Nanobody mutations against an archaeal SUI1 homolog

The target, archaeal protein translation factor SUI1 homolog or possibly one domain of it: MSVEILDSILKGVFKEQQVIKIRVEKRKGHRDVTIITGFDTKDPELRKIVSELKSKLACGGTIKDDHVELQGDHRHKVKEFLIAKGFSESNILVE

The starting binder, a nanobody of 113 residues: DVQLQASGGGSVQAGGSLRLSCVASQNISDFISMGWYRQVPGSQRERVALIYLDEIDYAGSVEGRFTISRDNAKNSIYLQMNNLKPEDSAVYYCRAYRSTEYWGQGTQVTVSS

Folding the sequences together gives this model.
Amino acid sequence: MSVEILDSILKGVFKEQQVIKIRVEKRKGHRDVTIITGFDTKDPELRKIVSELKSKLACGGTIKDDHVELQGDHRHKVKEFLIAKGFSESNILVE
Amino acid sequence: DVQLQASGGGSVQAGGSLRLSCVASQNISDFISMGWYRQVPGSQRERVALIYLDEIDYAGSVEGRFTISRDNAKNSIYLQMNNLKPEDSAVYYCRAYRSTEYWGQGTQVTVSS
């Protein structure tokens, strides 16, 4: 079994087990922040997904070491965006 | 609460067309998404077409053949299905989402070769 074939199998397994959690955190000044966990923040595709999210939601946001932050309460819009991108609904939890 | 009524299914030969309708019991302008899913026995429901914040997305297997549309005045979405194939046979469900999801009752589409 070649190294390339084994790597492909491992990537498939990790994608299948990924759970995305979406919650809101209240901050100073009556501001809400949407917190998204469960992404691999080192995956280069995450920057593209987050850039598109910020554009569609017309909001600011950033990728932190272990989560994504978006300005405002966008929990439901983020869930439906990920479903539109092909993420399984069973792997997305809105808290 | 929102009720969704799907209709327009039927039997057709391969290459034929059908148009599905889904009527909501409430105004649909503030829904985050509305769309169509389909299911064959023994499988999970799969996304067919989705309207998300006024943008449309299709499953690759139906792109170019199916067209989703929305009529806010009639609280309705539609799925125009052209060049139908036997693998399109399924129960078709409409789905809507605002802060929770709503499902319509299915409408059967049967495509014979």

The site is mostly helical. One stretch of the target contributes Glu52, Leu53, Lys56 and Leu57, and another contributes His76, Lys77, Glu80, Phe81, Ile83, Ala84 and Lys85, with Met1, Gly86 and Glu89 in loops. Residues are numbered sequentially along each chain, without an antibody numbering scheme. All structures and binding effects here come from computation, not measurement.

In the starting model, the nanobody's CDR1 lays Ile32 against target His76, Lys77 and Glu80, and its Ser33 hydrogen-bonds to Glu80. Framework Arg47 hydrogen-bonds to the backbone of target Ala84. CDR2 brings in Leu50, Tyr52 and Glu55. In CDR3, Tyr97 and Ser99 meet target His76, Arg95 forms a salt bridge with target Glu80, and Glu101 sits near the like charge of target Glu89. Every mutation is on the binder, and each round is compared with the baseline, the best design up to that point.

Round 1 is Glu55→Ser + Asp57→Glu, both in CDR2. Glu55 starts in a salt bridge with target Lys56, while Asp57 only grazes target Ala84. The likely effect of the pair is that binding gets stronger, and it becomes the baseline. Ser55 holds on to Lys56 through a hydrogen bond, and Glu57 rests on Ala84 and makes a salt bridge with target Lys85. The binder's Tyr52 also picks up Ala84. Glutamate's extra methylene plausibly gives it the reach to Lys85 that aspartate lacks, but the two mutations arrive together and neither can claim the gain alone.

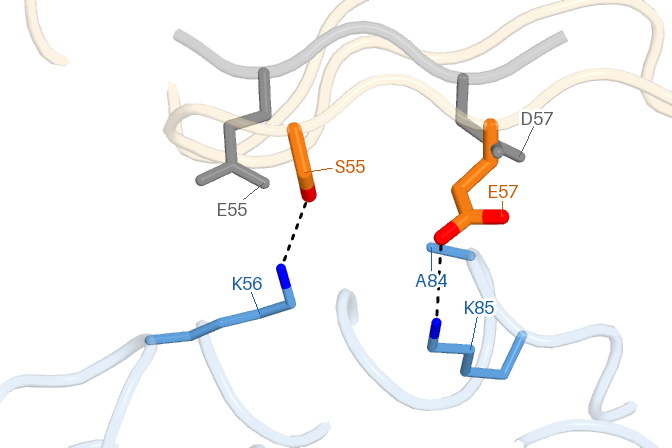
Glu55→Ser + Asp57→Glu beside target Lys56, Ala84 and Lys85, with old side chains in gray, new ones in orange and target residues in blue. Only one of the repeated predictions is pictured each time, with dashes for its possible hydrogen bonds; the text goes by what most predictions agree on, which may be fewer bonds.

Round 2 combines Leu50→Asp in CDR2 with Tyr97→Thr in CDR3. Leu50 sits on target Ala84, and Tyr97 hydrogen-bonds to target His76 while lying against His76, Lys79 and Glu80. Predicted affinity after the pair stands far below that of the baseline, which is kept. The variant cannot be placed reliably on the target, so there are no new contacts to read. A carboxylate pressed against an alanine methyl would lose water without finding a partner, which makes Asp50 a suspect, though Thr97 could also be responsible.

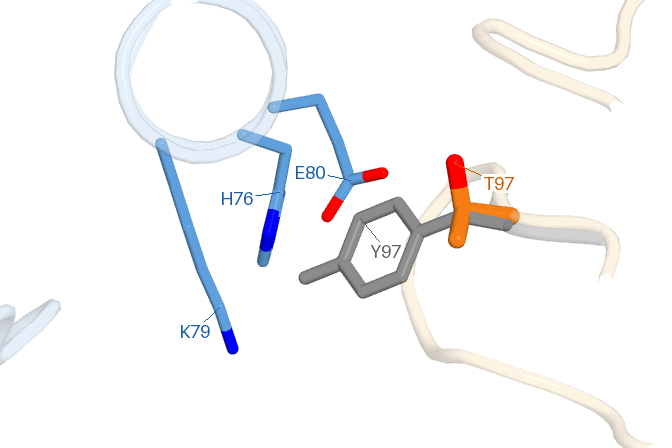
Tyr97→Thr, laid onto the earlier design's pose, with target His76, Lys79 and Glu80.

Round 3 is Tyr97→Gly, which removes the ring lying on target His76, Lys79 and Glu80 along with its hydrogen bond. For this variant, computed affinity is increased relative to the baseline, and Gly97 is carried forward. The glycine itself hardly reaches Glu80. Around it, though, binder Arg95 now leans on target Ile83, binder Glu101 meets target Glu89, and binder Ser99 lies against His76. My reading is that a smaller, more flexible residue lets CDR3 settle better as a whole, which outweighs the tyrosine's own contacts.

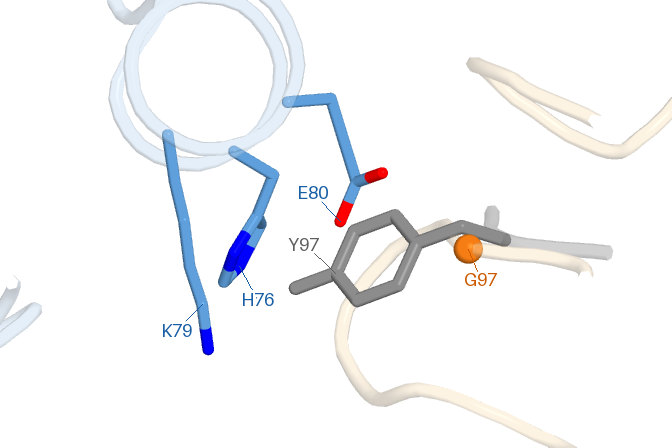
Tyr97→Gly with target His76, Lys79 and Glu80.

Round 4 tries Ala59→Gly, at a CDR2 position with no consistent contact with the target. The mutation is predicted to be roughly binding-neutral, and the baseline keeps alanine. Glycine makes no lasting contact either, so the lost methyl presumably does little for the interface.

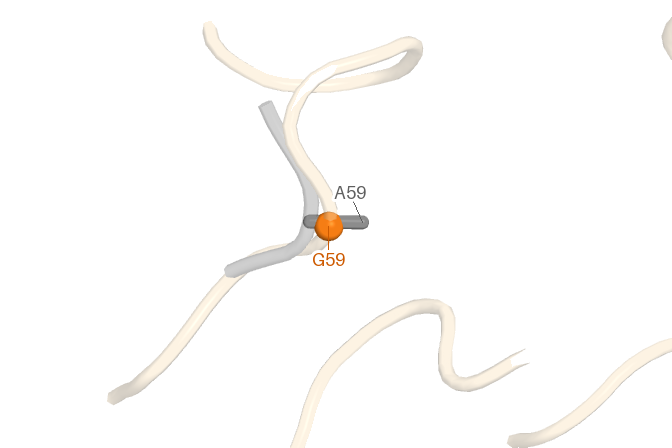
Ala59→Gly, with no target residue near enough to be drawn.

Round 5 is Ser33→His in CDR1, replacing a hydroxyl that hydrogen-bonds to target Glu80. The likely effect is that binding gets neither stronger nor weaker, so Ser33 stays. The modelled pose does move, however, and His33 lands on target Ile83 and Ala84. Binder Arg47 gains contact with target Leu6 and a hydrogen bond to the backbone of Lys85, and binder Arg95 gains one to the backbone of target Ile83. In exchange, binder Ile32 leaves target His76 and Lys77, and binder Tyr52 loses its hydrogen bond to the Lys77 backbone. The nanobody seems to accommodate the ring by shifting, with gains and losses about cancelling.

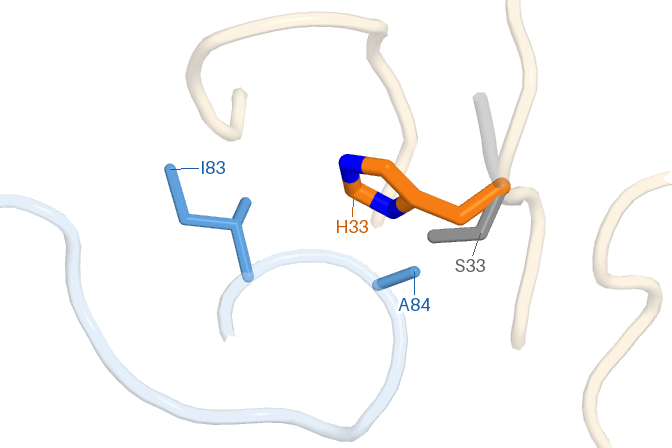
Ser33→His with target Ile83 and Ala84, the old binder laid onto the new pose.

Round 6 pairs Tyr52→Glu + Ser55→Asn in CDR2. Tyr52 lies against target Lys56, Lys77, Glu80, Phe81 and Ala84 and hydrogen-bonds to the Lys77 backbone, while Ser55 hydrogen-bonds to Lys56. Modelled affinity after these mutations stands far below that of the baseline, and both are dropped. No trustworthy pose emerges. Replacing an aromatic ring with a negative charge near target Phe81 and Glu80 looks costly, but its effect cannot be separated from that of Asn55.

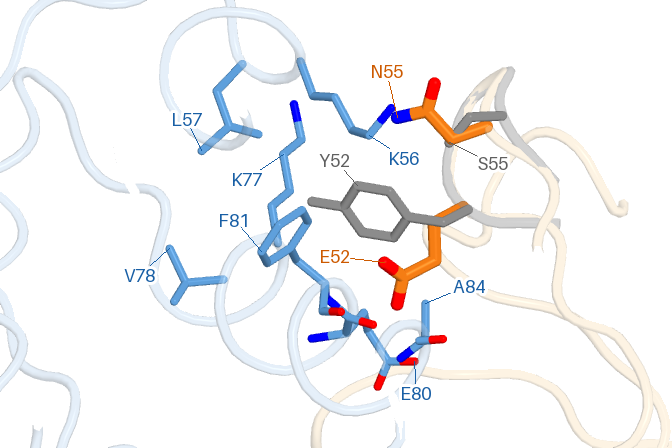
Tyr52→Glu + Ser55→Asn, laid onto the earlier design's pose, with target residues including Lys56, Lys77, Glu80 and Phe81.

Round 7 makes the single mutation Tyr52→Leu, at the ring that spans target Lys56, Lys77, Glu80, Phe81 and Ala84. For this variant, predicted affinity is sharply decreased relative to the baseline, which retains tyrosine. Again the model finds no convincing placement. Hydrophobicity alone is apparently not enough here: leucine is shorter, lacks a flat face, and has no side-chain group to offer a backbone carbonyl.

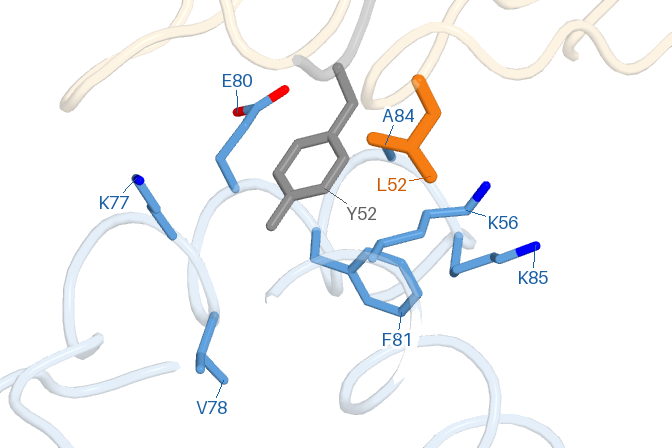
Tyr52→Leu with target residues including Lys56, Lys77, Glu80, Phe81 and Ala84.

Round 8 is Tyr52→Trp, exchanging the same ring, with its contacts around target Phe81 and its hydrogen bond to Lys77, for an indole. The mutation is a predicted gain for binding, and Trp52 joins the baseline. It keeps the target's Lys56, Glu80 and Phe81 and the Lys77 backbone hydrogen bond, and now reaches target Leu57, though Ala84 drops out of its contacts. Taking the variants at this position together, I infer a preference for a broad aromatic side chain that can also donate a hydrogen bond, with the indole covering more of the nonpolar surface between the helices.

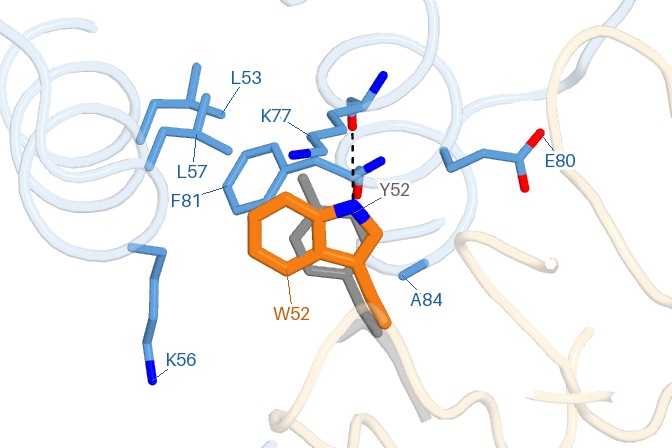
Tyr52→Trp with target residues including Lys56, Leu57, Lys77, Glu80 and Phe81.

Round 9 moves next door with Leu53→Gly. This CDR2 leucine only brushes target Lys56, Leu57 and Lys77. The likely effect is that binding gets much weaker, so the leucine remains. Gly53 has no persistent contact, the pose shifts, and binder Leu50 loses the contact it has by now made with target Ile83. Such light contacts hardly explain so large a loss. Possibly the leucine helps shape the loop that presents Trp52, and glycine leaves it too loose.

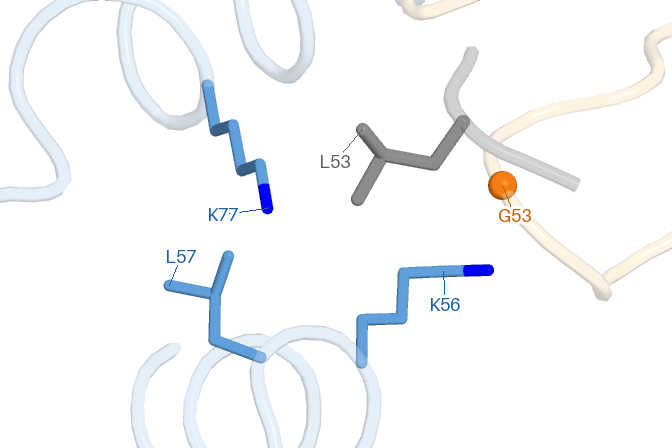
Leu53→Gly with target Lys56, Leu57 and Lys77.

Round 10 is Arg98→His in CDR3, where the arginine makes only glancing contact with target His76 and Glu80. Expected affinity after the mutation stands about level with that of the baseline, and Arg98 is retained. Histidine skims the same residues, while binder Glu101 slips off target Glu89. The arginine's charge seems to contribute little from this peripheral position.

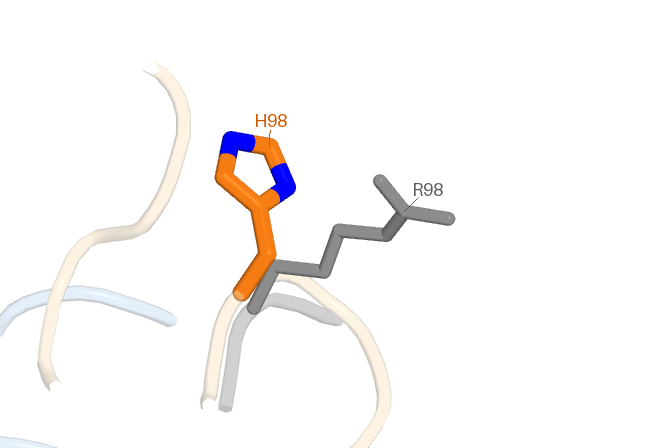
Arg98→His, with no target residue close enough to appear.

Round 11 combines Leu50→Asp + Glu101→Tyr. Leu50 covers target Ile83 and Ala84, and Glu101 in CDR3 touches target Glu89 despite their shared charge. For this variant, computed affinity is greatly decreased relative to the baseline, and neither mutation is kept. There is no dependable pose to inspect. Asp50 has now featured in two heavy predicted losses, consistent with a charge being unwelcome on that nonpolar patch. It is never tried alone, however, and the value of removing the charge at 101 remains unknown.

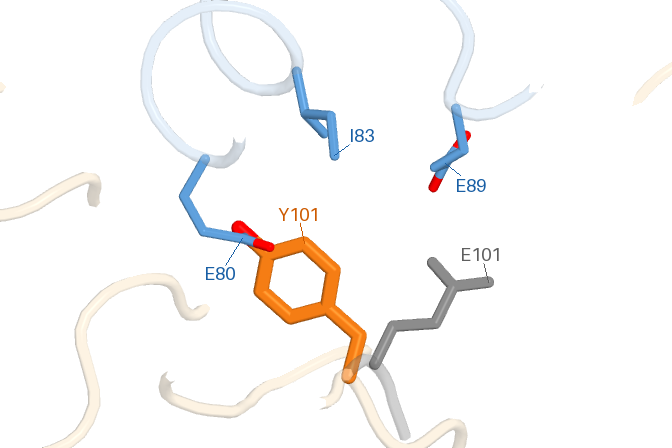
Glu101→Tyr, laid onto the earlier design's pose, with target Glu80, Ile83 and Glu89.

Round 12 is Gly97→Gln, adding a polar side chain where glycine just grazes target Glu80. The mutation is predicted to be a large loss for binding, and glycine stays. The model cannot settle on a pose. Bulk alone is an unlikely explanation, since the larger tyrosine fits here in the starting design. Glutamine may give up the close fit that glycine permits without supplying the ring's packing in return.

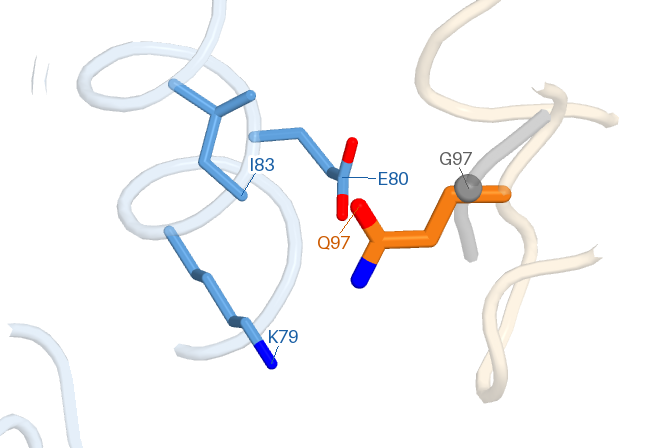
Gly97→Gln, laid onto the earlier design's pose, with target Lys79, Glu80 and Ile83.

Round 13 is Ile32→Met + Ser99→Val. Ile32 in CDR1 rests on target His76, Lys77 and Glu80, and Ser99 in CDR3 rests on His76. The likely effect is that binding gets much weaker, leaving the baseline as it is. Yet both new residues touch the same partners as before, and the only contact lost is between binder Glu101 and target Glu89. That also goes in round 10 without apparent cost, so the contacts do not explain the drop, and neither mutation can be singled out.

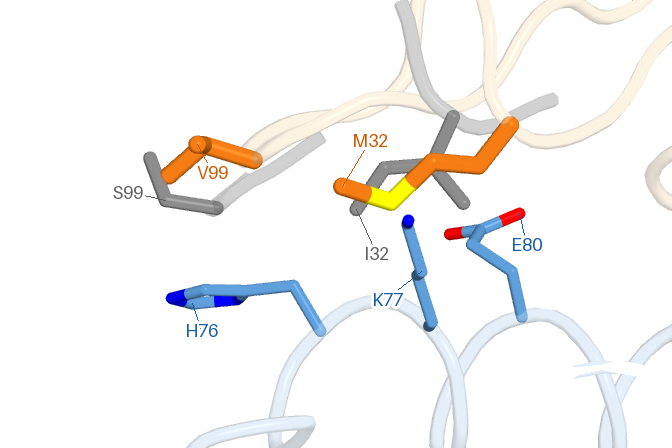
Ile32→Met + Ser99→Val with target His76, Lys77 and Glu80.

Round 14 tries Gly97→Pro, at the CDR3 glycine that sits just within reach of target Glu80. Predicted affinity after the mutation stands far below that of the baseline, which keeps Gly97. No reliable complex is modelled. Proline restricts the backbone and removes its amide hydrogen, so it may prevent a loop shape that both glycine and tyrosine allow.

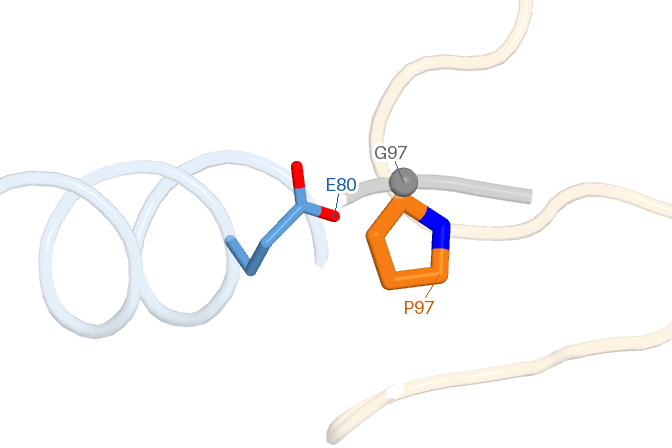
Gly97→Pro with target Glu80.

Round 15 is Tyr58→Leu, at a CDR2 residue with no regular target contact. For this variant, modelled affinity is roughly matched to the baseline, and the tyrosine stays. Leucine makes a faint contact with target Val3, apparently too slight to matter.

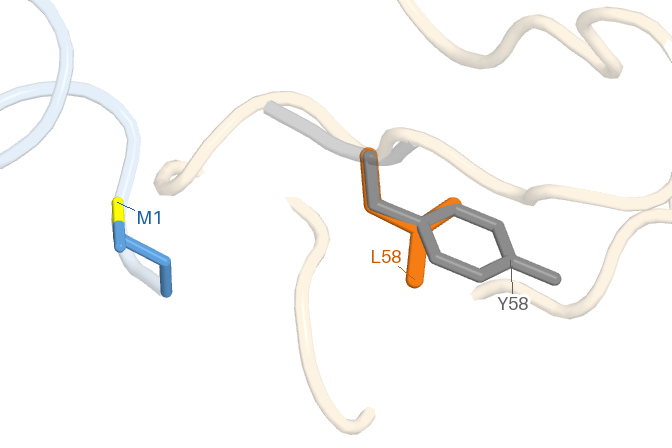
Tyr58→Leu with target Met1.

Round 16 makes Ile56→Leu in CDR2, where the isoleucine has no sustained contact with the target. The mutation is expected to be about binding-neutral and is not adopted. Leucine also stays clear of the target, and moving a branch on an unengaged side chain presumably changes little.

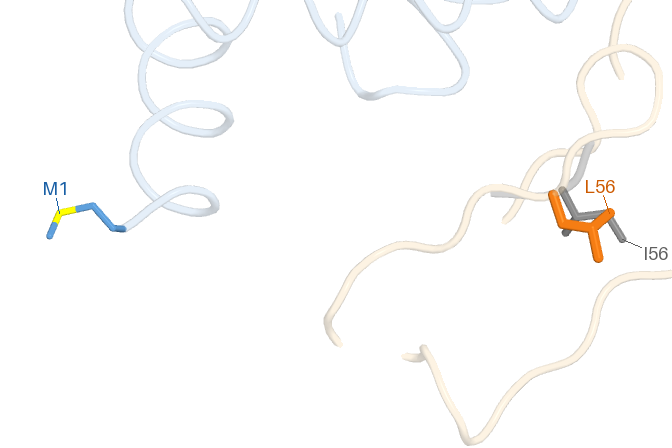
Ile56→Leu with target Met1.

Round 17 is Ser33→Arg, replacing the serine that both nestles against target Glu80 and hydrogen-bonds to it. The likely effect is that binding gets much weaker, and serine is kept. The variant has no credible pose. Although the charge complements Glu80, binder Arg95 already pairs with that carboxylate. Histidine is accommodated here only with a shift in pose, and a longer, positively charged side chain may be more than the space can take.

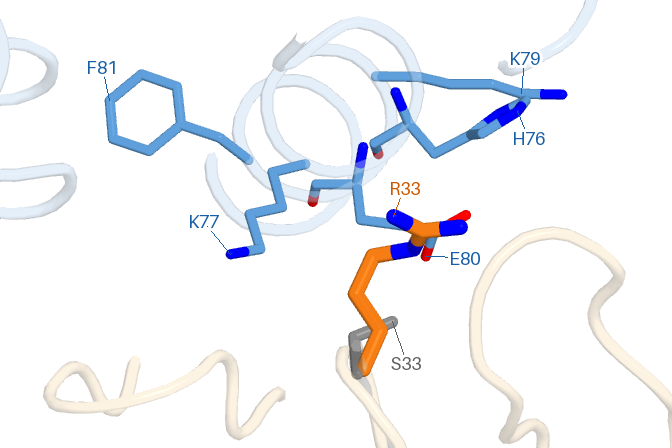
Ser33→Arg, laid onto the earlier design's pose, with target residues including His76, Lys77 and Glu80.

Round 18 tries Tyr58→Lys, putting a charge where the tyrosine has no stable partner on the target. Computed affinity after the mutation stands about level with that of the baseline, so Tyr58 remains. Lysine finds no steady partner either. Binder Leu50 loses its contact with target Ile83, which suggests that this contact is dispensable taken singly.

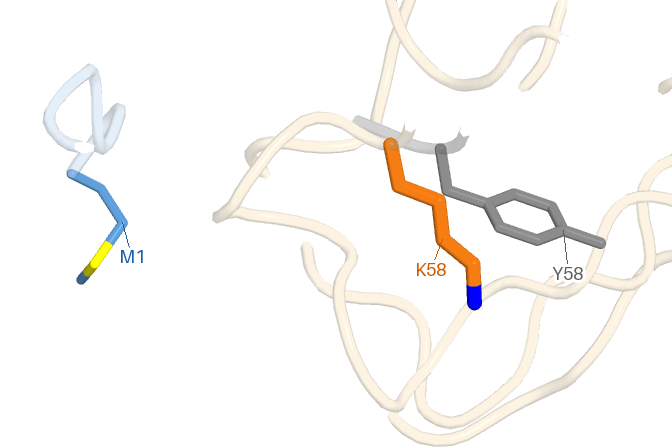
Tyr58→Lys with target Met1.

Round 19 is Tyr58→Val, again replacing the ring that makes no consistent target contact. For this variant, predicted affinity is essentially matched to the baseline, which is unchanged. Valine does not engage the target. With aromatic, aliphatic and charged residues all faring alike, position 58 appears to lie outside the working interface.

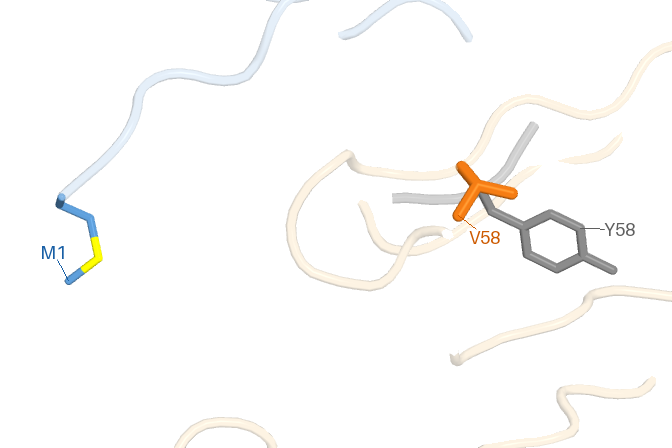
Tyr58→Val with target Met1.

The best design overall is the one from round 8, carrying Tyr52→Trp + Glu55→Ser + Asp57→Glu + Tyr97→Gly. It is predicted to bind far better than the starting nanobody, although its modelled interface is only moderately confident.

Its sequence is: DVQLQASGGGSVQAGGSLRLSCVASQNISDFISMGWYRQVPGSQRERVALIWLDSIEYAGSVEGRFTISRDNAKNSIYLQMNNLKPEDSAVYYCRAGRSTEYWGQGTQVTVSS

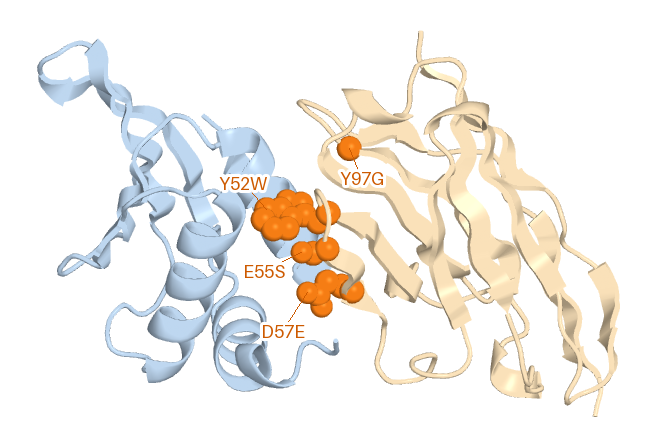
The whole final complex, with the target in pale blue, the binder in pale orange and the side chains that differ from the start as orange spheres.

The predictions favor a binder that puts a large aromatic hydrogen-bond donor at position 52, with tryptophan the best tried, lying on target Lys56, Leu57, Glu80 and Phe81 and bonding to the Lys77 backbone. They favor keeping the binder's Leu53 beside it. Ser55 and Glu57, supported only as a pair, supply a hydrogen bond to target Lys56 and a salt bridge to target Lys85, even with the like charge of target Glu52 nearby. In CDR3, glycine is the preferred residue at 97.

The rest of the modelled interface calls for a nonpolar side chain such as Leu50 over target Ile83 and Ala84, and a small hydrogen-bonding one such as Ser33 at target Glu80, with histidine a comparable alternative in a shifted pose. The binder's Ile32 and Ser99 flank target His76 and are best left alone, since changing them together is costly. Binder Arg95 bridges target Glu80 and Glu89, and binder Arg47 bonds to the target's Ala84 backbone, though neither is tested by mutation. Binder positions 56, 58, 59 and 98 tolerate the substitutions tried without benefiting. What the predictions disfavor on the binder is leucine at 52, glycine at 53, arginine at 33, glutamine or proline at 97 and, less certainly because they only appear in pairs, acidic residues at 50 or 52.